# Side-chain substitutions in a minibinder for a Maricaulis DUF6265 family protein

The target is a DUF6265 family protein from Maricaulis sp.

Target sequence: MQRFLMAGLCAAALGPAAQADRDDLSWLEGCWRGEGLGGVVSECWMAGSGGLMIGSFMLESGGELAFSEHLLIGEAGGVDGYHVKHFTSELVGWDSREEYVTFPLVGYSPGRAEWEGLIYEQSEDGALTISLDMRQEDGSVSTIVFTLSRTR

Starting binder sequence: MYILRLEAEVKKKNVDLFIFFAFMLARIKDNNGSDVSINVKKLDDDDDDDDDDDRYRVFIKIRNNNKDALEKMVRKFKRQFPDFDFDIDLEEE

The predicted pose of the binder on its target:
């Protein structure tokens, strides 16, 4: 009689290649640069544990800093999302010390992160596309798009 | 309810930045659901081969129940764009 019915053999084929290092945001880590908002945009991301990321952003216009950002992907104020504080070229916050802008999380997938009104996506050629939706009072939406290339 | 109206004449390269600034200020958490309306009008020029020289009039309207928040926004606009000549009106609706 044949008790040897093979059920366990497929487990090896489904091994560790499918596990946690598939963190949907690891592709974002590093630095990116391109044109946007009438100048040159640079953005860098540092990965933490469990999908946490912090980043910085700057816009240069005419060789000078126009504004900068400090960025957080994670939980802030009880909301999982993309959070940002903006600063003038003299490091004066656009917002007060306790305030920031939030884009609540919609979802992650390989090479793509979506928040409410904000999408980060890496194309097949490795470029980063950032799409920011700006809803007007009349319900119409204007989209600003940044296309950045990895620099490190 | 209060309405802040900001107008400025800007070069083409600054239009997106000006709009972006307005939307980001209105989206800050303590603004209690500011509503933003933006209109852009290309200014008449007889010879517009060079889009770098194109100028636009940008009309920004921001509604908020908090007058102090709108007054702070005015100061932030002036700080970020010190060379712009703003026409500003803040009134109760």
């Amino acid at each position: 009689m044949q008790r040897f019915l093979m059920a366990g053999l497929c487990a090896a084929a489904l091994g560790p290649a499918a596990q946690a290092d598939r963190d949907d945001l690891s592709w974002l880590e590093g630095c990116w640069r391109g044109e946007g908002l009438g100048g040159v945009v640079s953005e860098c991301w540092m990965a933490g544990s469990g999908g946490l990321m912090i980043g910085s952003f700057m816009l240069e216009s005419g060789g000078e800093l126009a504004f900068s950002e400090h960025l957080l992907i994670g939980e802030a104020g009880g909301v999982d999302g993309y959070h940002v504080k903006h600063f003038t070229s003299e490091l004066v916050g656009w917002d007060s010390r306790e305030e920031y802008v939030t884009f609540p999380l919609v979802g992650y997938s390989p090479g793509r992160a979506e928040w409410e009104g904000l999408i980060y996506e890496q194309s097949e050629d490795g470029a980063l596309t950032i799409s920011l939706d700006m809803r007007q009072e009349d319900g119409s939406v204007s989209t600003i798009v940044f296309t950045l290339s990895r620099t490190r | 309810m209060y309405i802040l109206r900001l107008e400025a004449e800007v070069k083409k390269k600054n239009v997106d930045l000006f709009i972006f600034f307005a939307f980001m200020l209105a989206r800050i958490k303590d603004n209690n659901g500011s509503d933003v309306s933006i209109n852009v009008k290309k200014l008449d020029d007889d010879d517009d081969d060079d889009d770098d020289d194109d100028r636009y009039r940008v009309f920004i309207k921001i509604r908020n129940n908090n007058k102090d928040a709108l007054e702070k926004m005015v100061r932030k606009f002036k700080r970020q764009f010190p060379d712009f000549d703003f026409d500003i009106d803040l009134e109760e609706e």

All structures and binding effects described here are computed predictions, not measurements.

## Step 1: Ser37 to Gly and Leu43 to Val

Binder Ser37, in a strand, grazes target Gln136 and Glu137, while Leu43, in a loop, makes no lasting contact. The predicted change in binding is negligible, and the starting design remains the parent. The new residues are similarly peripheral, which probably explains the tolerance.

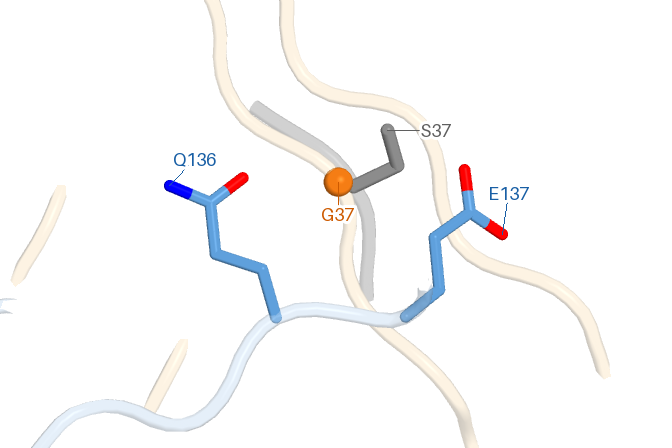
Ser37 to Gly beside target Gln136 and Glu137, with the old side chain gray, the new one orange and target residues blue. These views use one predicted model apiece and draw its polar contacts as dashes; some don't hold up in repeat predictions, and the text doesn't count them.

## Step 2: Ile19 to Val and Arg27 to Met

In the binder's first helix, Ile19 rests against target Met134. Arg27 lies on target Val101 and Phe103 and hydrogen-bonds to the Glu116 backbone. The variant roughly matches the parent in predicted affinity and is not kept. The hydrogen bond goes but the nonpolar contacts survive, suggesting that they matter more.

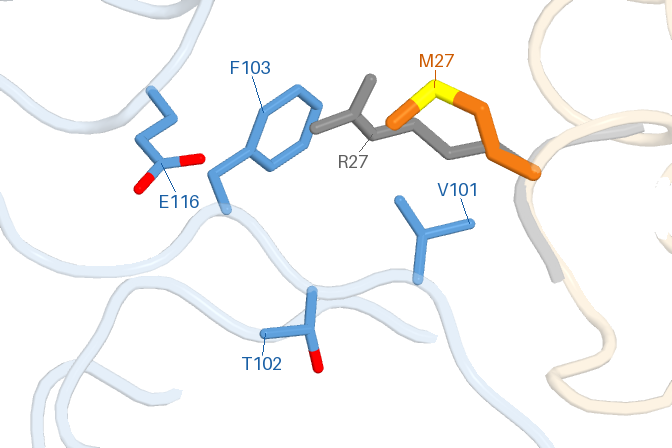
Arg27 to Met near target Val101, Thr102, Phe103 and Glu116.

## Step 3: Asp16 to Glu and Leu17 to Tyr

On the same helix, Asp16 touches target Leu37, and Leu17 meets target Leu37, Leu59 and Phe67. With both substitutions, the binder is predicted to bind more readily, and this variant becomes the parent.

Glu16 adds a hydrogen bond to the Leu37 backbone and reaches target Ile144, while Tyr17 keeps the leucine's partners and adds Ala66. Longer reach and a broad ring plausibly cover this hydrophobic patch better, though neither substitution can be credited alone.

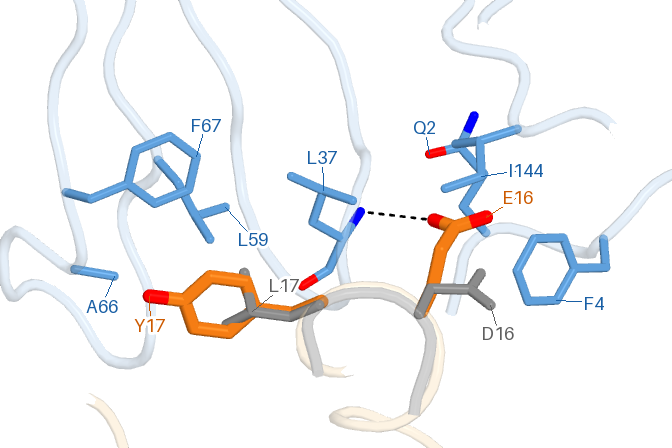
Asp16 to Glu and Leu17 to Tyr among target Leu37, Leu59, Ala66, Phe67 and Ile144.

## Step 4: Tyr17 to Gln and Phe21 to Leu

Binder Tyr17 covers the patch just described, and Phe21, a helical turn away, leans on target Trp94. Modelled binding worsens, so the parent stands.

Gln17 hydrogen-bonds to the target Leu37 backbone but gives up Ala66 and Phe67. Leu21 keeps Trp94 and adds Phe67 and His86, while binder Phe20 loses His86 and Trp94. Removing the rings seems to disturb the helix's fit, although their separate effects are unresolved.

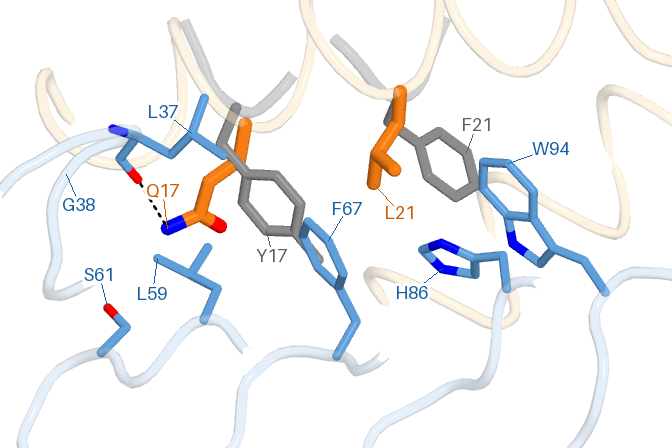
Tyr17 to Gln and Phe21 to Leu near target Leu37, Leu59, Phe67, His86 and Trp94.

## Step 5: Asp35 to Lys

Binder Asp35, on a strand, sits against target Glu137, bringing negative charges together. The predicted change in binding is an increase, and Lys35 is carried forward. The lysine still touches Glu137 without a modelled salt bridge, so relief of repulsion is the likely benefit.

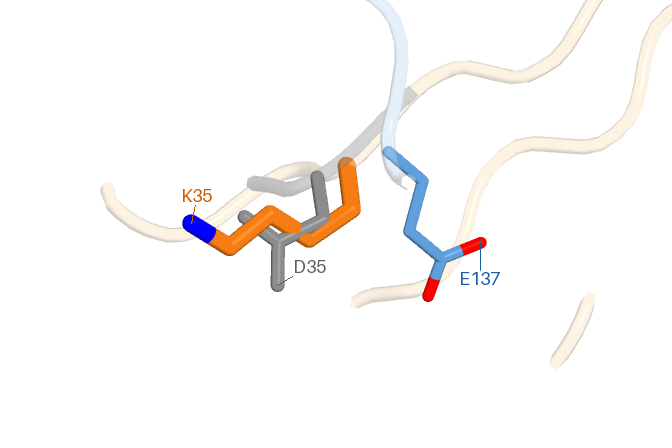
Asp35 to Lys beside target Glu137.

## Step 6: Phe20 to Tyr and Asn39 to Leu

Binder Phe20 nestles among target Leu37, Phe67, His86, Trp94, Leu132 and Ile144, whereas Asn39, on a strand, has no persistent partner. Predicted affinity is about level with the parent's, and neither substitution is adopted.

Tyr20 preserves the ring contacts and hydrogen-bonds to target Glu69 and His86, while Leu39 stays uninvolved. The new bonds may only repay the cost of taking a hydroxyl out of water.

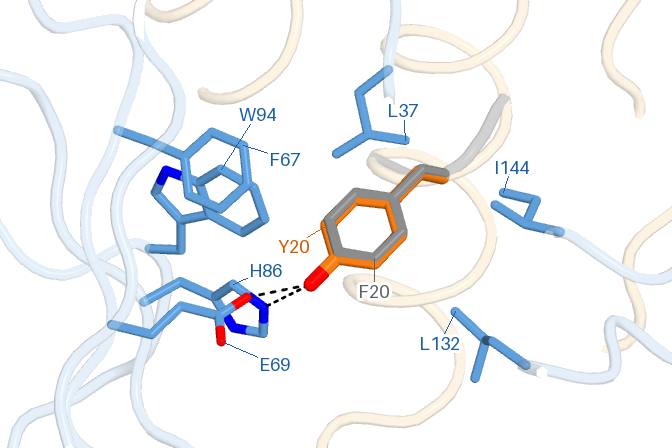
Phe20 to Tyr amid target Leu37, Phe67, Glu69, His86, Trp94, Leu132 and Ile144.

## Step 7: Phe21 to Arg

Binder Phe21 has target Trp94 as its partner. With arginine here, the binder is predicted to bind far less readily, and the substitution is discarded.

Arg21 still touches Trp94, hydrogen-bonds to its backbone and forms a salt bridge with target Asp95. However, binder Tyr17 leaves target Leu37, Leu59 and Ala66 for Trp94. The polar gains apparently cannot make up for the disrupted hydrophobic packing.

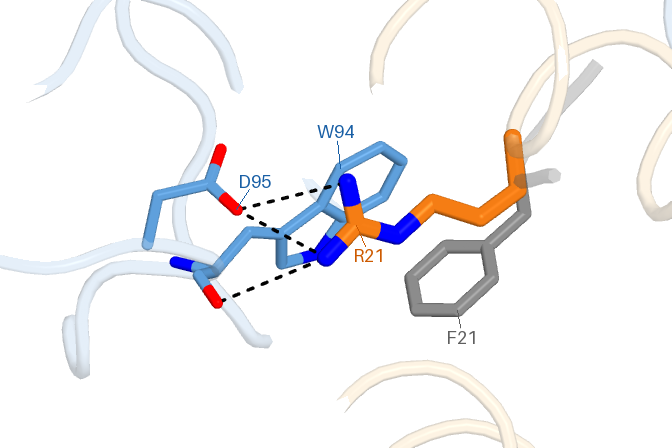
Phe21 to Arg beside target Trp94 and Asp95.

## Step 8: Phe20 to Tyr and Arg63 to Glu

Binder Phe20 occupies its largely hydrophobic pocket, and Arg63, on a strand, forms a salt bridge with target Glu137. Binding weakens in the prediction, and the parent is retained.

Tyr20 repeats its contacts from step 6, but Glu63 replaces attraction to Glu137 with repulsion, and binder Ser37 loses a hydrogen bond to that glutamate. Since Tyr20 was tolerated earlier, the charge reversal is the likelier cause.

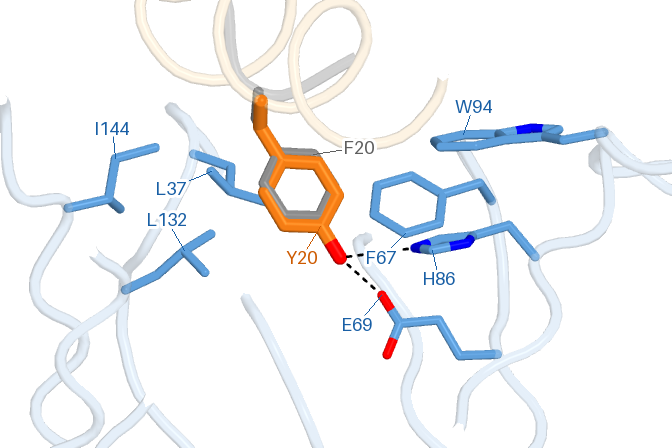
Phe20 to Tyr with target Leu37, Phe67, Glu69, His86, Trp94, Leu132 and Ile144.

## Step 9: Arg27 to Lys and Ile38 to Leu

In this parent, Arg27 lies across target Val101 and Phe103 and hydrogen-bonds to the backbones of Thr102 and Glu116. Binder Ile38 bonds through its backbone to target Gln136. No appreciable change in binding is predicted, and the parent stays.

Lys27 keeps only the nonpolar contacts, as methionine did, again suggesting that arginine's hydrogen bonds are dispensable. Leu38 preserves the backbone bond, which needs no particular side chain.

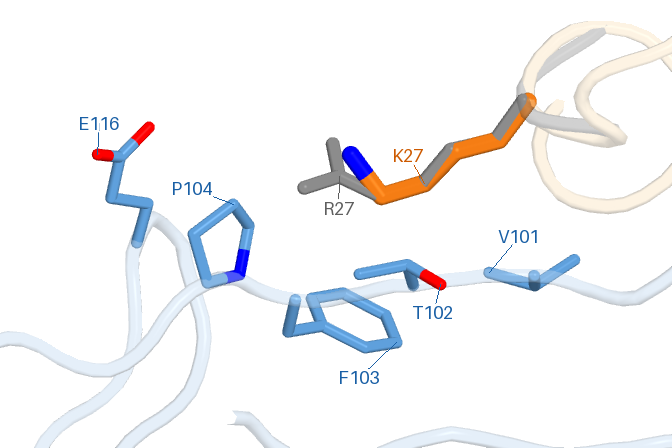
Arg27 to Lys near target Val101, Thr102, Phe103 and Glu116.

## Step 10: Phe20 to Leu and Phe21 to Leu

Binder Phe20 reaches across its pocket to target Phe67, His86, Trp94 and Leu132, and Phe21 also meets Trp94. The variant loses predicted affinity and is set aside.

Leu21 still touches Trp94, but Leu20 retains only target Leu37 and Ile144, and binder Glu16 and Tyr17 lose Leu37. An underfilled pocket is a plausible cause, but Leu21 also appeared in the weaker variant of step 4 and may share responsibility.

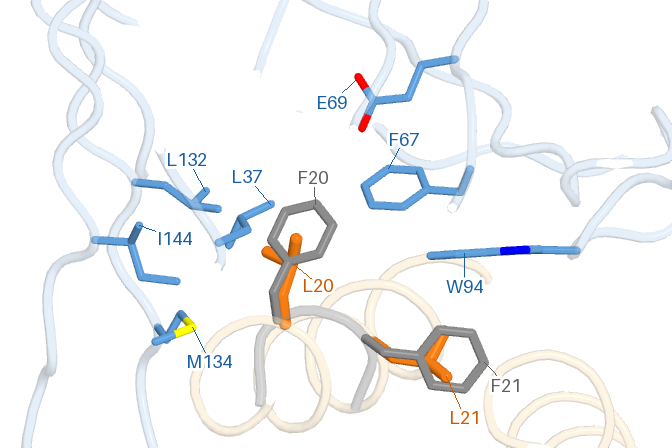
Phe20 to Leu and Phe21 to Leu near target Leu37, Phe67, Trp94, Leu132 and Ile144.

## Step 11: Lys13 to Asn

Lys13, in the binder's first helix, only skims target Leu37, Gly38 and Ser61. The asparagine variant is expected to bind much as before and is not kept. Asn13 settles against Gly38, a contact probably too small to matter.

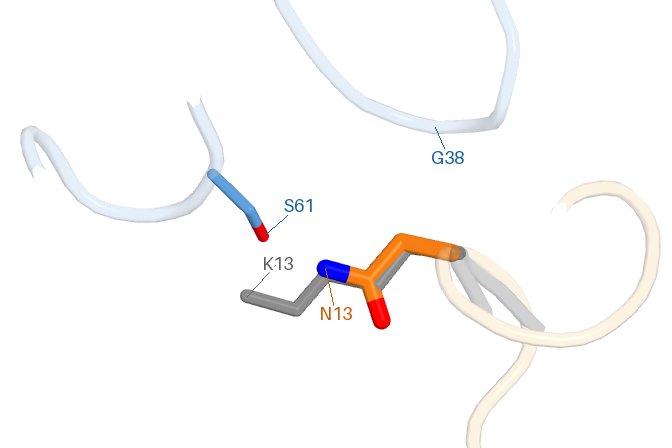
Lys13 to Asn near target Gly38 and Ser61.

## Step 12: Asn39 to Leu

Binder Asn39, now substituted alone, has no consistent contact with the target. Predicted binding holds, and the parent is unchanged. Leu39 finds no partner either, consistent with a position outside the interface.

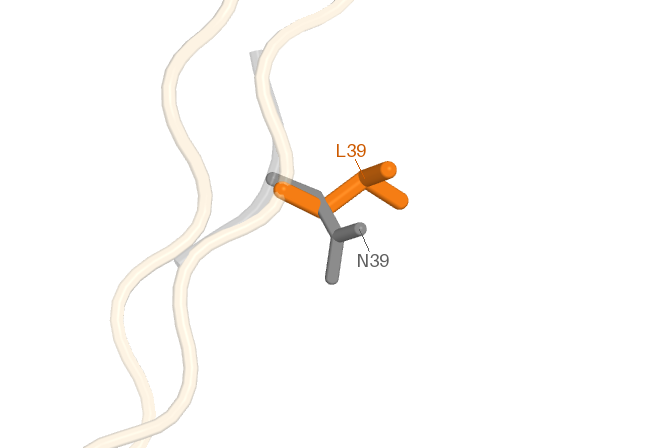
Asn39 to Leu, with no target residue close enough to be drawn.

## Step 13: Ser37 to Gly

In the current parent, Ser37 hydrogen-bonds to target Glu137. The computed effect on binding is essentially nil, and serine stays. Gly37 merely brushes target Gln136, and binder Glu16 loses its bond to the target Leu37 backbone. Neither hydrogen bond appears essential.

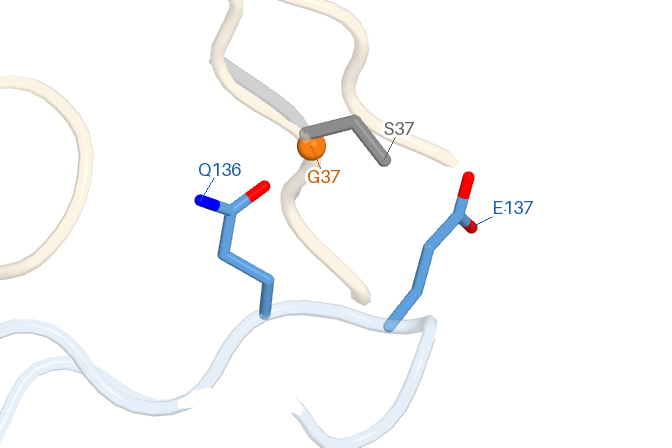
Ser37 to Gly beside target Gln136 and Glu137.

## Step 14: Asp30 to Asn

Asp30, in a binder loop, hydrogen-bonds to target Ser96 but also lies against the negatively charged Glu99. The variant's predicted affinity is close to the parent's, and it is not adopted. Asn30 keeps no stable contact, so the lost bond and the relieved repulsion may cancel.

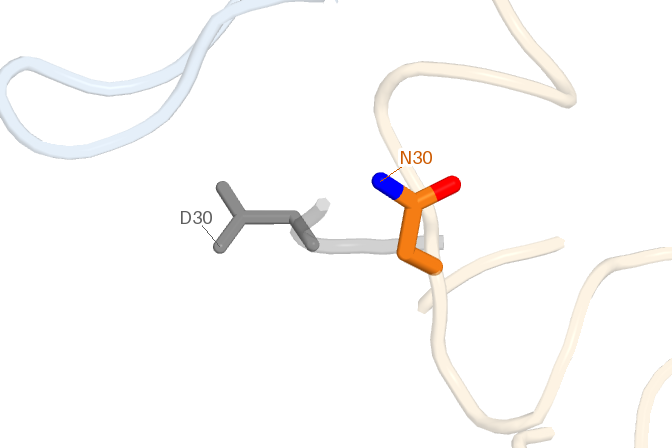
Asp30 to Asn, with the old binder laid onto the new pose and no target residue close enough to be drawn.

## Step 15: Arg79 to Glu

Arg79, in the binder's second helix, makes glancing contact with target Thr88, Val92 and Gly93. The variant is predicted to bind about as readily, leaving the parent in place. Glu79 remains marginal, while binder Lys76 shifts its hydrogen bond from the Trp94 backbone to that of Gly93. Charge probably matters little beside these uncharged residues.

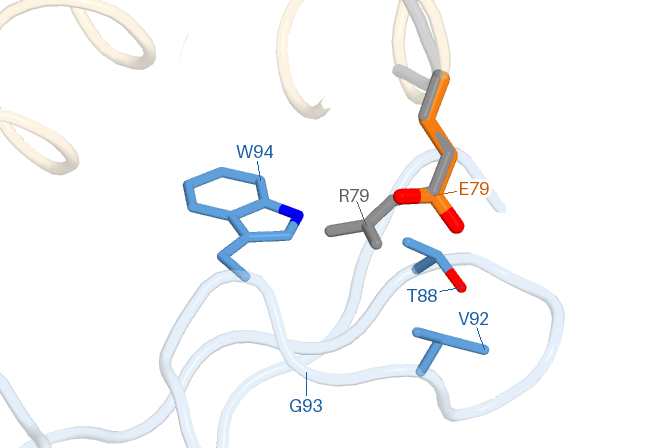
Arg79 to Glu near target Thr88, Val92, Gly93 and Trp94.

## Step 16: Phe23 to Leu

Phe23, in the binder's first helix, rests on target Met134 and Arg135. Modelled binding declines, and phenylalanine is retained.

Leu23 keeps Met134 but loses Arg135. Binder Ile38 gains contact with Met134, yet Val36 and Ser37 lose their hydrogen bonds to target Glu137, and Gln80 its bond to the Ala66 backbone. The ring may help seat the binder's strand against the target.

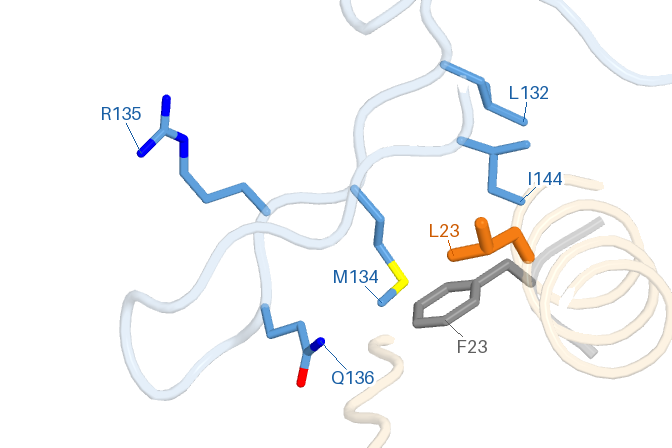
Phe23 to Leu near target Leu132, Met134, Arg135, Gln136 and Ile144.

## The final design

The best design is that of step 5, combining Asp16 to Glu, Leu17 to Tyr and Asp35 to Lys. It is predicted to bind better than the start, with a confidently modelled interface.

Final binder sequence: MYILRLEAEVKKKNVEYFIFFAFMLARIKDNNGSKVSINVKKLDDDDDDDDDDDRYRVFIKIRNNNKDALEKMVRKFKRQFPDFDFDIDLEEE

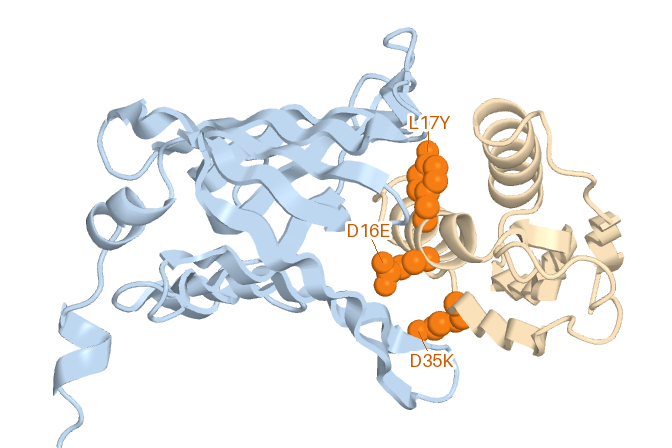
The final complex, with the target pale blue, the binder pale orange and the side chains that differ from the start as orange spheres.

## What the predictions favor

The binder's first helix carries the hydrophobic interface, where the predictions favor aromatic side chains: Tyr17, together with Glu16, near target Leu37; Phe or Tyr at 20 in the pocket; Phe21 against Trp94; and Phe23 over Met134 and Arg135. Every variant that replaced one of these rings with a nonaromatic residue has weaker predicted binding, most sharply with arginine at 21. Position 27 accepts Arg, Lys or Met, each offering a long chain to target Val101 and Phe103.

Around target Glu137, the predictions favor positive residues at binder positions 35 and 63 and argue against acidic ones. Binder positions 13, 30, 37, 39 and 79 tolerate the substitutions tried without benefiting. The main thing to avoid is sacrificing aromatic packing, even for new hydrogen bonds or a salt bridge.